Q: How does an antibody grip a helical surface where small hydrophobic side chains lie among acids and amides? The target is 5-carboxymethyl-2-hydroxymuconate Delta-isomerase from Vogesella.

Target: MPHLYLEYSDNLAGFDAATALQQANLALEASGQFSEIDIKSRASMVSCYQVGTARDPQRAFIHARLAILEGRSEAVQQTLAQLVLDALLVHCPADPAQDVQVSCEIQQIARASYAKQHRHGQP

Starting Fv: VH: QVQLVQSGAEVKKPGASVKVSCKASGYEFFLIFINWVRQAPRQGLEWMGMIGLYTSLKRYAQKFKDRVTMTRDTSTSTVYMELSSLRSEDTAVYYCARHWNPLSDRETDYWGQGTLVTVSS VL: DIVMTQTPLSLSVTPGQPASISCRSSESFDEGDPKPKLYWYLHKPGQPPQLLIYLVSRRASGVPDRFSGSGSGTDFTLKISRVEAEDVGVYYCMQGYLFITTFGGGTKVEIK

Predicted structure:
């Protein structure tokens, strides 16, 4: 734990999601909140989406959900969300014709309902 | 090699502002956080704030939040600390520093050479 | 804001003898996570501060093994097992929780 879920509209030409995930993982490591190997991220390009009520092909989004175990303060959660947001903004395509919304939210996972095991690879 | 080089010493009158620059070189990942720390004569180290060189993250010490502004120029890899409404007690050596974090490629941190700011009538 | 209180304010140490410096925070800043951002610095006049210890107990590059750090919760300690002439200066603890930094008041170490 943590888990990062990235979803983005398919109209972002030049968006390198793999690089964005790596940069988000680096930002999360720098927070000091997690062991490096526990940070798991993935991305989904979404082909069926709508931004607002207008059918505007220049409207786009990048949204992240960061799932973390409960118990961290609101200040920690706000910092984590900002770090992820900044990593995404660095890699957001800079096409001036597009109106892009970039966001990150924190999801808390209850400790009582979370299970994990690490099967270590042989060195 | 990571290096922080600061602008030169300044003399200011009370009520003025001062802007100190800190140029980073030696390129690392985008997660470079530059802290500003000062030391007045016969005083300890005092943190003033932090700015991300390539990120939007910014923090100000409570004591300085109404008088300090930190900015950056990513094209020159330079951050700036501006302190307004100067008083005689603001006479100090001002340092920029990059503290060690998990992404550091060396087990050390980096400090600029220091900038003396003198506030006198 | 987290306040860091250092004791003693000064130490006068016979060469070769141990020294111990204490740093106490006004509140815990690790909340049960294993790696508090607690650092120790040595500051000599005319030089920028030198990092000695990071993450409570890890020695920075080039720092001799006579320096050791320990602690948890709100109480942290820097120990010098055998003080040498080059160890003279002012020692500071520092915390960096959530990118907000607080220094302790400093401890001056002198050789007597």
């Amino acid at each position: 734990m943590p888990h990062l879920y990235l979803e983005y509209s398919d109209n972002l030409a030049g968006f390198d999601a793999a690089t964005a995930l790596q940069q988000a993982n680096l930002a999360l490591e720098a927070s000091g909140q997690f062991s490096e190997i526990d940070i798991k991220s993935r991305a989904s390009m979404v082909s069926c989406y709508q931004v607002g009520t207008a059918r505007d092909p220049q409207r786009a989004f990048i949204h992240a959900r960061l799932a973390i175990l409960e118990g961290r303060s609101e200040a920690v959660q706000q910092t984590l969300a900002q770090l992820v947001l900044d990593a995404l903004l660095v890699h957001c395509p800079a096409d001036p014709a597009q109106d892009v919304q970039v966001s990150c939210e924190i999801q808390q996972i209850a400790r009582a309902s979370y299970a994990k095991q690490h099967r270590h690879g042989q060195p | 090699q990571v290096q922080l080089v600061q602008s030169g010493a300044e003399v200011k009158k009370p009520g003025a502002s001062v802007k100190v620059s800190c140029k980073a070189s030696g390129y690392e990942f985008f997660l470079i956080f530059i802290n500003w720390v000062r030391q007045a004569p016969r005083q300890g180290l005092e943190w003033m704030g932090m700015i991300g060189l390539y990120t939007s993250l910014k923090r100000y010490a409570q004591k300085f939040k109404d008088r300090v502004t930190m900015t950056r120029d990513t094209s020159t890899s330079t951050v700036y600390m501006e302190l307004s409404s100067l008083r005689s007690e603001d006479t100090a050596v001002y340092y920029c520093a990059r503290h060690w974090n998990p992404l550091s490629d060396r087990e050390t941190d980096y400090w600029g050479q220091g900038t003396l700011v003198t506030v006198s009538s | 804001d987290i306040v860091m209180t250092q004791t003693p304010l000064s130490l006068s140490v016979t060469p070769g003898q141990p020294a111990s410096i204490s740093c106490r925070s006004s509140e815990s800043f690790d909340e049960g996570d294993p790696k508090p951002k607690l650092y120790w610095y040595l500051h000599k006049p005319g030089q920028p501060p030198q990092l000695l210890i990071y993450l409570v107990s890890r020695r920075a590059s080039g720092v001799p093994d006579r320096f050791s750090g320990s602690g948890s919760g709100t109480d942290f300690t820097l120990k010098i097992s055998r003080v040498e002439a080059e160890d003279v200066g002012v020692y500071y603890c520092m915390q960096g929780y959530l990118f907000i930094t607080t220094f302790g008041g400093g401890t001056k170490v002198e050789i007597k």

A: It has to cover the nonpolar patches while giving nearby polar groups partners or access to water. All structures and outcomes here come from computation, not from assays. Numbering is sequential along each chain; HC and LC mark the antibody's heavy and light chains, and unmarked residues are the target's.

Q: HC Arg59 hydrogen-bonds to Thr79, and HC Pro102 rests against Glu29. Does the HC Arg59Asn + HC Pro102Asn variant lose affinity?

A: Yes, predicted affinity is lost, so the start remains the running best. No reliable pose emerges. Asparagine may be too short to reach Thr79, but either substitution could be responsible.

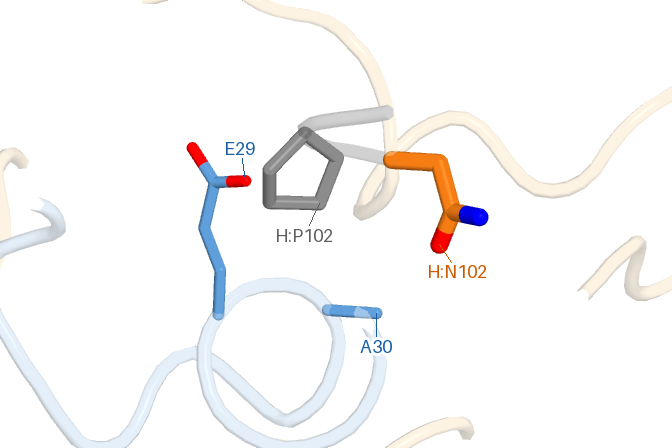
HC Pro102Asn near Glu29 and Ala30, with the old side chain gray, the new one orange and target residues blue. Here and below, any dashes link polar atoms that lie close in one sampled model; the discussion ignores those that don't recur across predictions.

Q: HC Ser56 hydrogen-bonds to Gln82 and Asp86, HC Leu103 contacts Leu26, Glu29 and Ala30, and LC Lys37 bonds to the Ala30 backbone. True or false: HC Ser56Gly + HC Leu103Ile + LC Lys37Asp would favor binding.

A: False; it is predicted to disfavor binding greatly. The new contacts are uncertain. Glycine lacks a hydroxyl and aspartate cannot donate to a backbone carbonyl, so lost hydrogen bonds are a plausible cause.

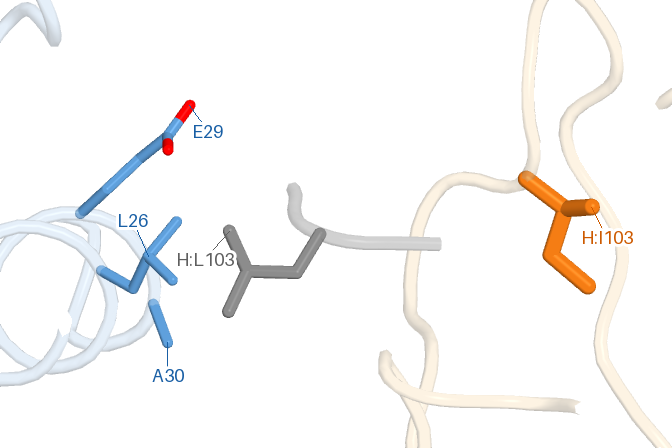
HC Leu103Ile near Leu26, Glu29 and Ala30, with the variant laid onto the earlier pose.

Q: HC Pro102 meets Glu29, and LC Phe99 covers Thr79 and Leu83. Would HC Pro102Lys + LC Phe99Met disrupt binding?

A: Yes, modelled binding is disrupted, and the variant cannot be placed with confidence. Perhaps methionine covers the helix less well than a ring, or lysine suits the loop poorly despite the nearby acid.

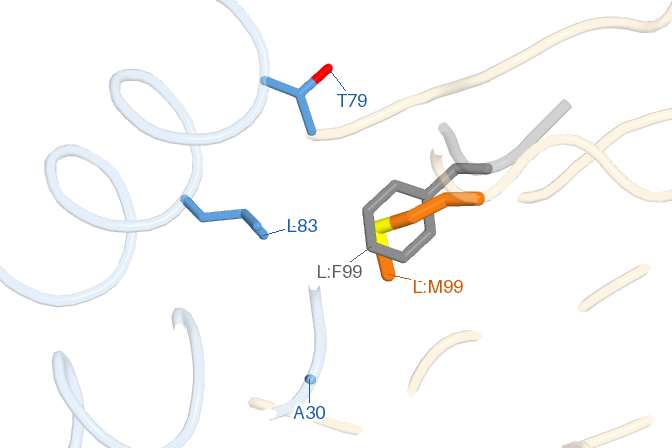
LC Phe99Met beside Ala30, Thr79 and Leu83.

Q: With HC Pro102 against Glu29 and LC Lys37 bonded to the Ala30 backbone, does HC Pro102Ser + LC Lys37Arg lose affinity?

A: No, it gains predicted affinity and becomes the running best. HC Ser102 has no stable contact, while LC Arg37 keeps the backbone bond and also lies against Gly32. Arginine's broad donor group may help, as may a more flexible HC loop; the two are not separated.

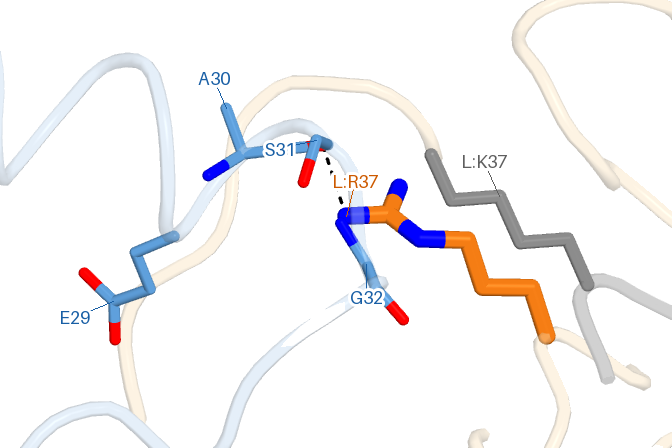
LC Lys37Arg beside Glu29, Ala30, Ser31 and Gly32.

Q: HC Phe29, in CDR-H1, makes no lasting target contact. True or false: relative to the running best, HC Phe29Ser would favor binding.

A: True, by prediction, and it is carried forward. Serine makes no lasting contact either, and LC Arg37 stops resting on Gly32. The contacts do not explain the gain; a change in loop shape is one possibility.

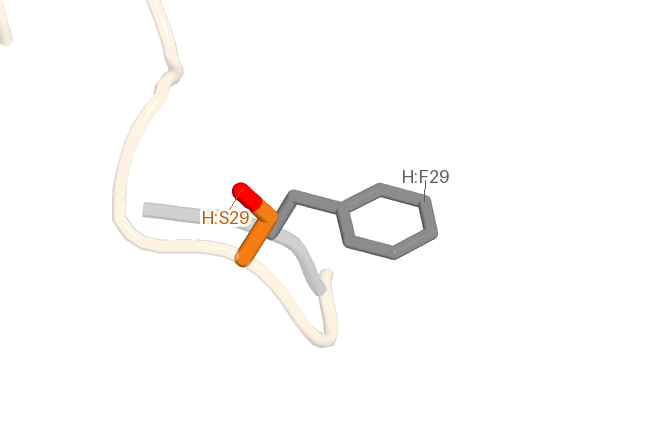
HC Phe29Ser, with no target residue close enough to draw.

Q: HC Thr55 lies against Asp86, HC Arg59 bonds to Thr79, and LC Pro34 sits on Gln33 and Phe34. Would HC Thr55Gly + HC Arg59Gln + LC Pro34Phe disrupt binding?

A: Yes, computed binding is severely disrupted, with no trustworthy pose. Removing a side chain, shortening a donor and replacing a rigid proline could each hurt.

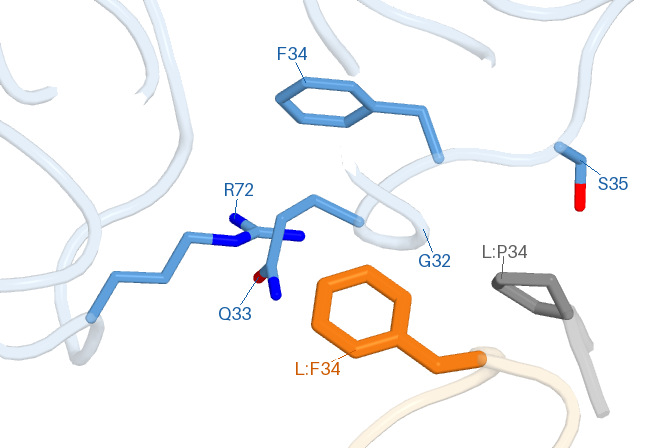
LC Pro34Phe near target Gly32, Gln33, Phe34 and Ser35, with the variant laid onto the earlier pose.

Q: LC Asp33 grazes Ser35, and LC Leu98 in CDR-L3 fits against Ala75, Val76 and Thr79. Does LC Asp33Glu + LC Leu98Phe lose affinity?

A: Yes, predicted affinity falls. LC Glu33 has no consistent contact. LC Phe98 keeps Val76 and Thr79 and reaches Ser31, Gln33 and Leu80, but leaves Ala75. The ring may fit worse despite its wider reach, though this pair cannot establish that.

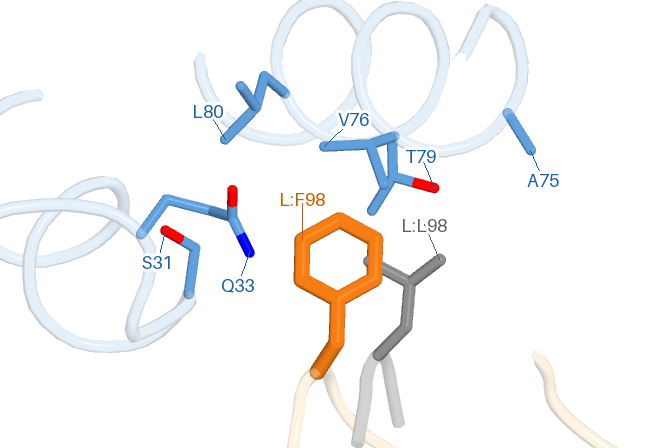
LC Leu98Phe among Ser31, Gln33, Ala75, Val76, Thr79 and Leu80.

Q: HC Leu31 covers Leu26 and Ala27. True or false: HC Leu31Ile would favor binding.

A: False; predicted binding is essentially unaffected, so leucine stays. Isoleucine covers the same residues, while HC Phe33 gains contact with Leu83 and HC Thr55 a hydrogen bond to Asp86. This nonpolar patch seems to accept either branching pattern.

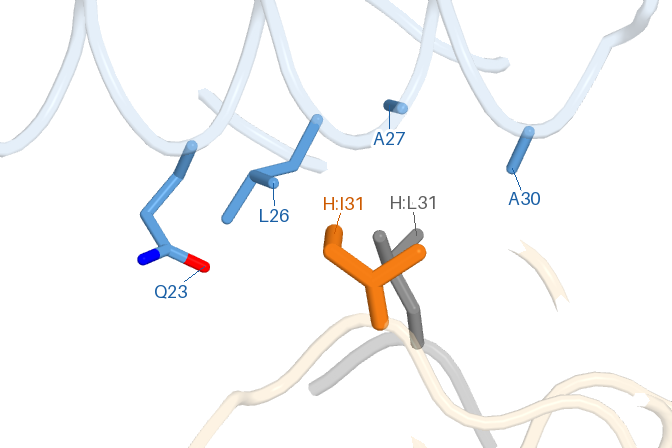
HC Leu31Ile near Gln23, Leu26, Ala27 and Ala30.

Q: HC Phe30 lies across Ala87, Val90 and His91, HC Thr55 meets Asp86, and LC Asp33 brushes Ser35. Would HC Phe30Leu + HC Thr55Ser + LC Asp33Ser disrupt binding?

A: Yes, binding is expected to weaken. HC Ser55 hydrogen-bonds to Asp86 and LC Ser33 to the Gly32 backbone, but HC Leu30 only skims Gln23 and Val90, and HC Leu57 comes away from Gln82 and Leu83. Lost packing probably outweighs the new bonds, which must compete with water.

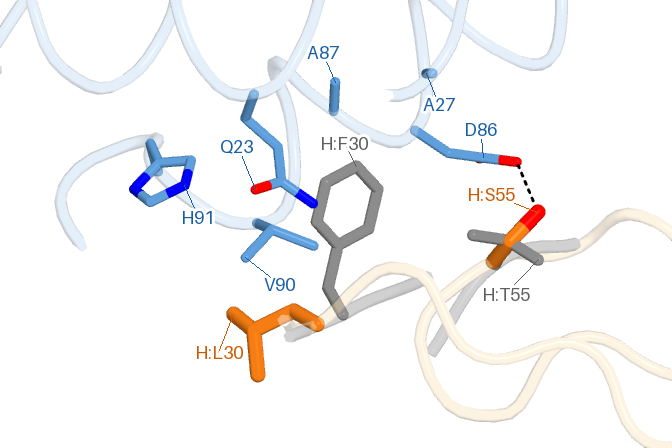
HC Phe30Leu + HC Thr55Ser near Gln23, Asp86, Ala87, Val90 and His91.

Q: In the running best, HC Asn101 only just reaches Ala30, as HC Leu103 does Glu29 and LC Asp33 does Ser35. Does HC Asn101Val + HC Leu103Gly + LC Asp33Glu lose affinity?

A: No, it gains computed affinity and becomes the running best. Each new residue keeps the same faint contact, so the contacts offer no explanation. Glycine might let CDR-H3 settle more comfortably, but no single substitution can take credit.

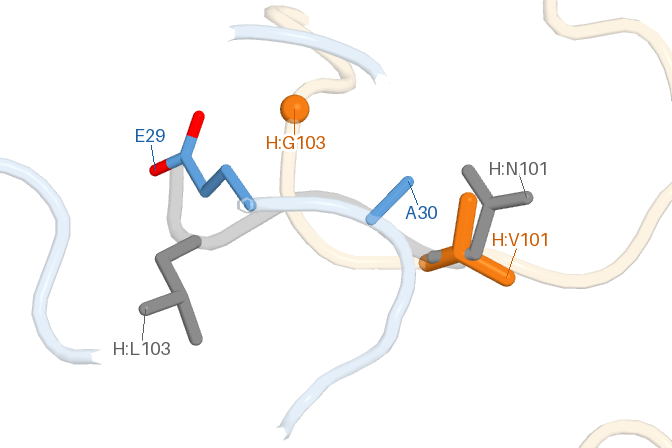
HC Leu103Gly + HC Asn101Val near Glu29 and Ala30, with the old binder laid onto the new pose.

Q: HC Phe33 lightly touches Leu83, and LC Arg37 bonds to the Ala30 backbone. True or false: HC Phe33Val + LC Arg37Asn would favor binding.

A: False; modelled binding is far weaker. HC Val33 has no stable contact, LC Asn37 merely grazes Gly32, and HC Leu57 loses Gln82. Both replacements may be too short, with the missing backbone bond a likely contributor.

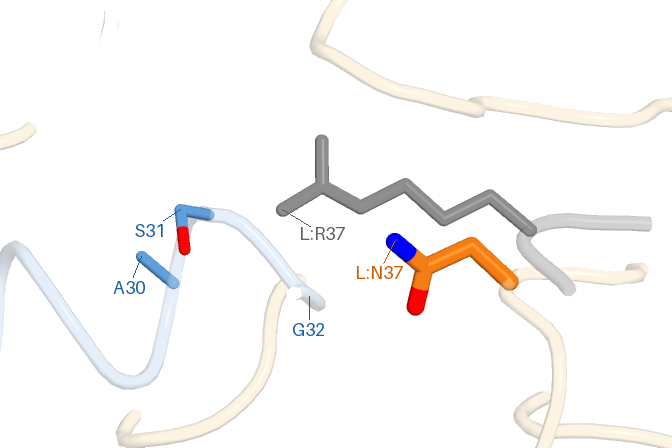
LC Arg37Asn beside Ala30, Ser31 and Gly32.

Q: LC Leu98 still rests on Ala75, Val76 and Thr79. Would LC Leu98Phe alone disrupt binding?

A: Yes, predicted binding drops sharply. The ring meets Gln33, Val76 and Thr79 but not Ala75; elsewhere, HC Phe30 loses His91 and LC Pro34 loses Gln33. Its bulk probably shifts the antibody, and may also account for the loss in the earlier step that included it.

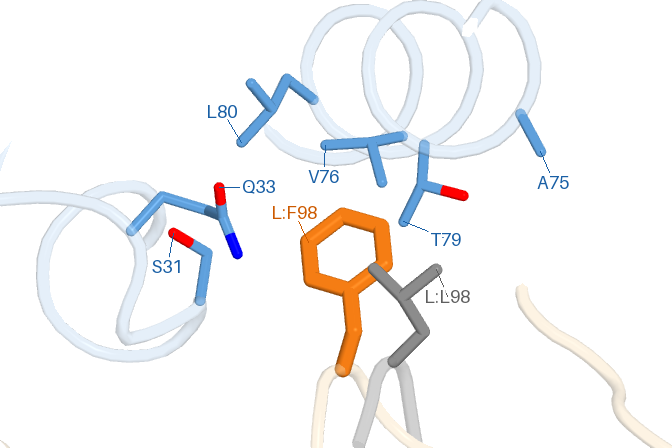
LC Leu98Phe with Ser31, Gln33, Ala75, Val76, Thr79 and Leu80.

Q: HC Tyr54 skims Val90, HC Ser102 now rests on Glu29, and LC Tyr97 brushes Gln33 and Val76. Does HC Tyr54Asn + HC Ser102Pro + LC Tyr97Lys lose affinity?

A: Yes, modelled affinity is lost. HC Asn54 still skims Val90 and HC Pro102 contacts Glu29 and Ala30, but LC Lys97 has no steady partner. HC Phe30 also loses His91, and HC Leu57 loses Leu83. The tyrosines may support neighboring loops, or proline may stiffen CDR-H3 unhelpfully.

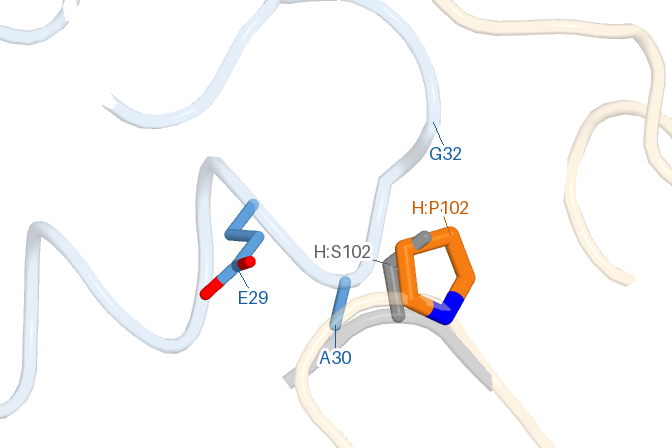
HC Ser102Pro near Glu29, Ala30 and Gly32.

Q: HC Leu57, in CDR-H2, lies against Gln82 and Leu83. Would HC Leu57Ile disrupt binding?

A: No, predicted binding looks undisturbed, and the running best stays. Isoleucine keeps both contacts, and HC Ser56 adds packing against Gln82. Similar hydrophobic bulk seems sufficient.

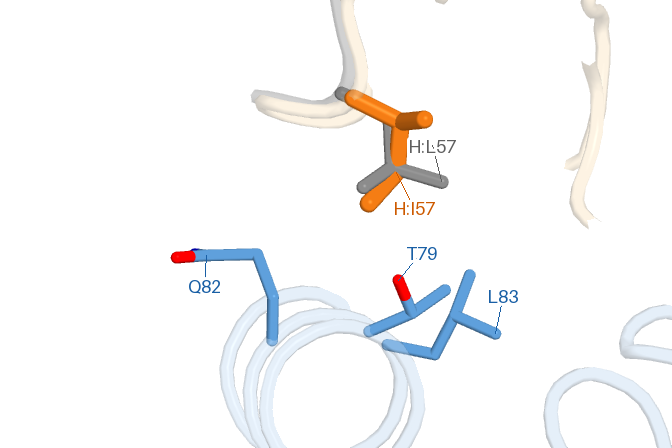
HC Leu57Ile beside Thr79, Gln82 and Leu83.

Q: Which design is best overall?

A: The one carrying HC Phe29Ser + HC Asn101Val + HC Pro102Ser + HC Leu103Gly + LC Asp33Glu + LC Lys37Arg. Its predicted binding is far better than the start's, with moderate confidence in the interface.

Final Fv: VH: QVQLVQSGAEVKKPGASVKVSCKASGYESFLIFINWVRQAPRQGLEWMGMIGLYTSLKRYAQKFKDRVTMTRDTSTSTVYMELSSLRSEDTAVYYCARHWVSGSDRETDYWGQGTLVTVSS VL: DIVMTQTPLSLSVTPGQPASISCRSSESFDEGEPKPRLYWYLHKPGQPPQLLIYLVSRRASGVPDRFSGSGSGTDFTLKISRVEAEDVGVYYCMQGYLFITTFGGGTKVEIK

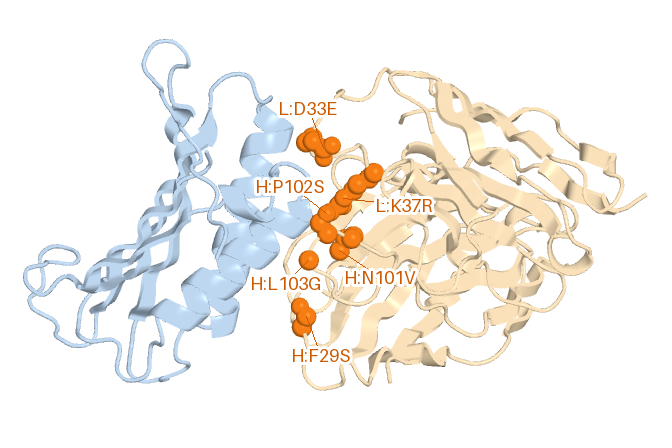
The final complex, with the target pale blue, the binder pale orange and side chains that differ from the start as orange spheres.

Q: What does this target want from a binder?

A: The predictions favor hydrophobic side chains sized to each patch: aromatic HC Phe30 over Ala87, Val90 and His91, aromatic LC Phe99 over Thr79 and Leu83, and the smaller LC Leu98 against Ala75, Val76 and Thr79. Leucine or isoleucine serves at HC 31 and HC 57.

Around these, they favor hydrogen-bond donors: HC Ser56 for Gln82 and Asp86, HC Arg59 for Thr79, and LC Arg37 for the Ala30 backbone. They also prefer serine to phenylalanine at HC 29, and possibly small residues at HC 102 and HC 103.

The clearest thing to avoid is phenylalanine at LC 98. Shortening the donors or removing contacting aromatic rings also looks unfavorable, although that evidence comes only from combined substitutions.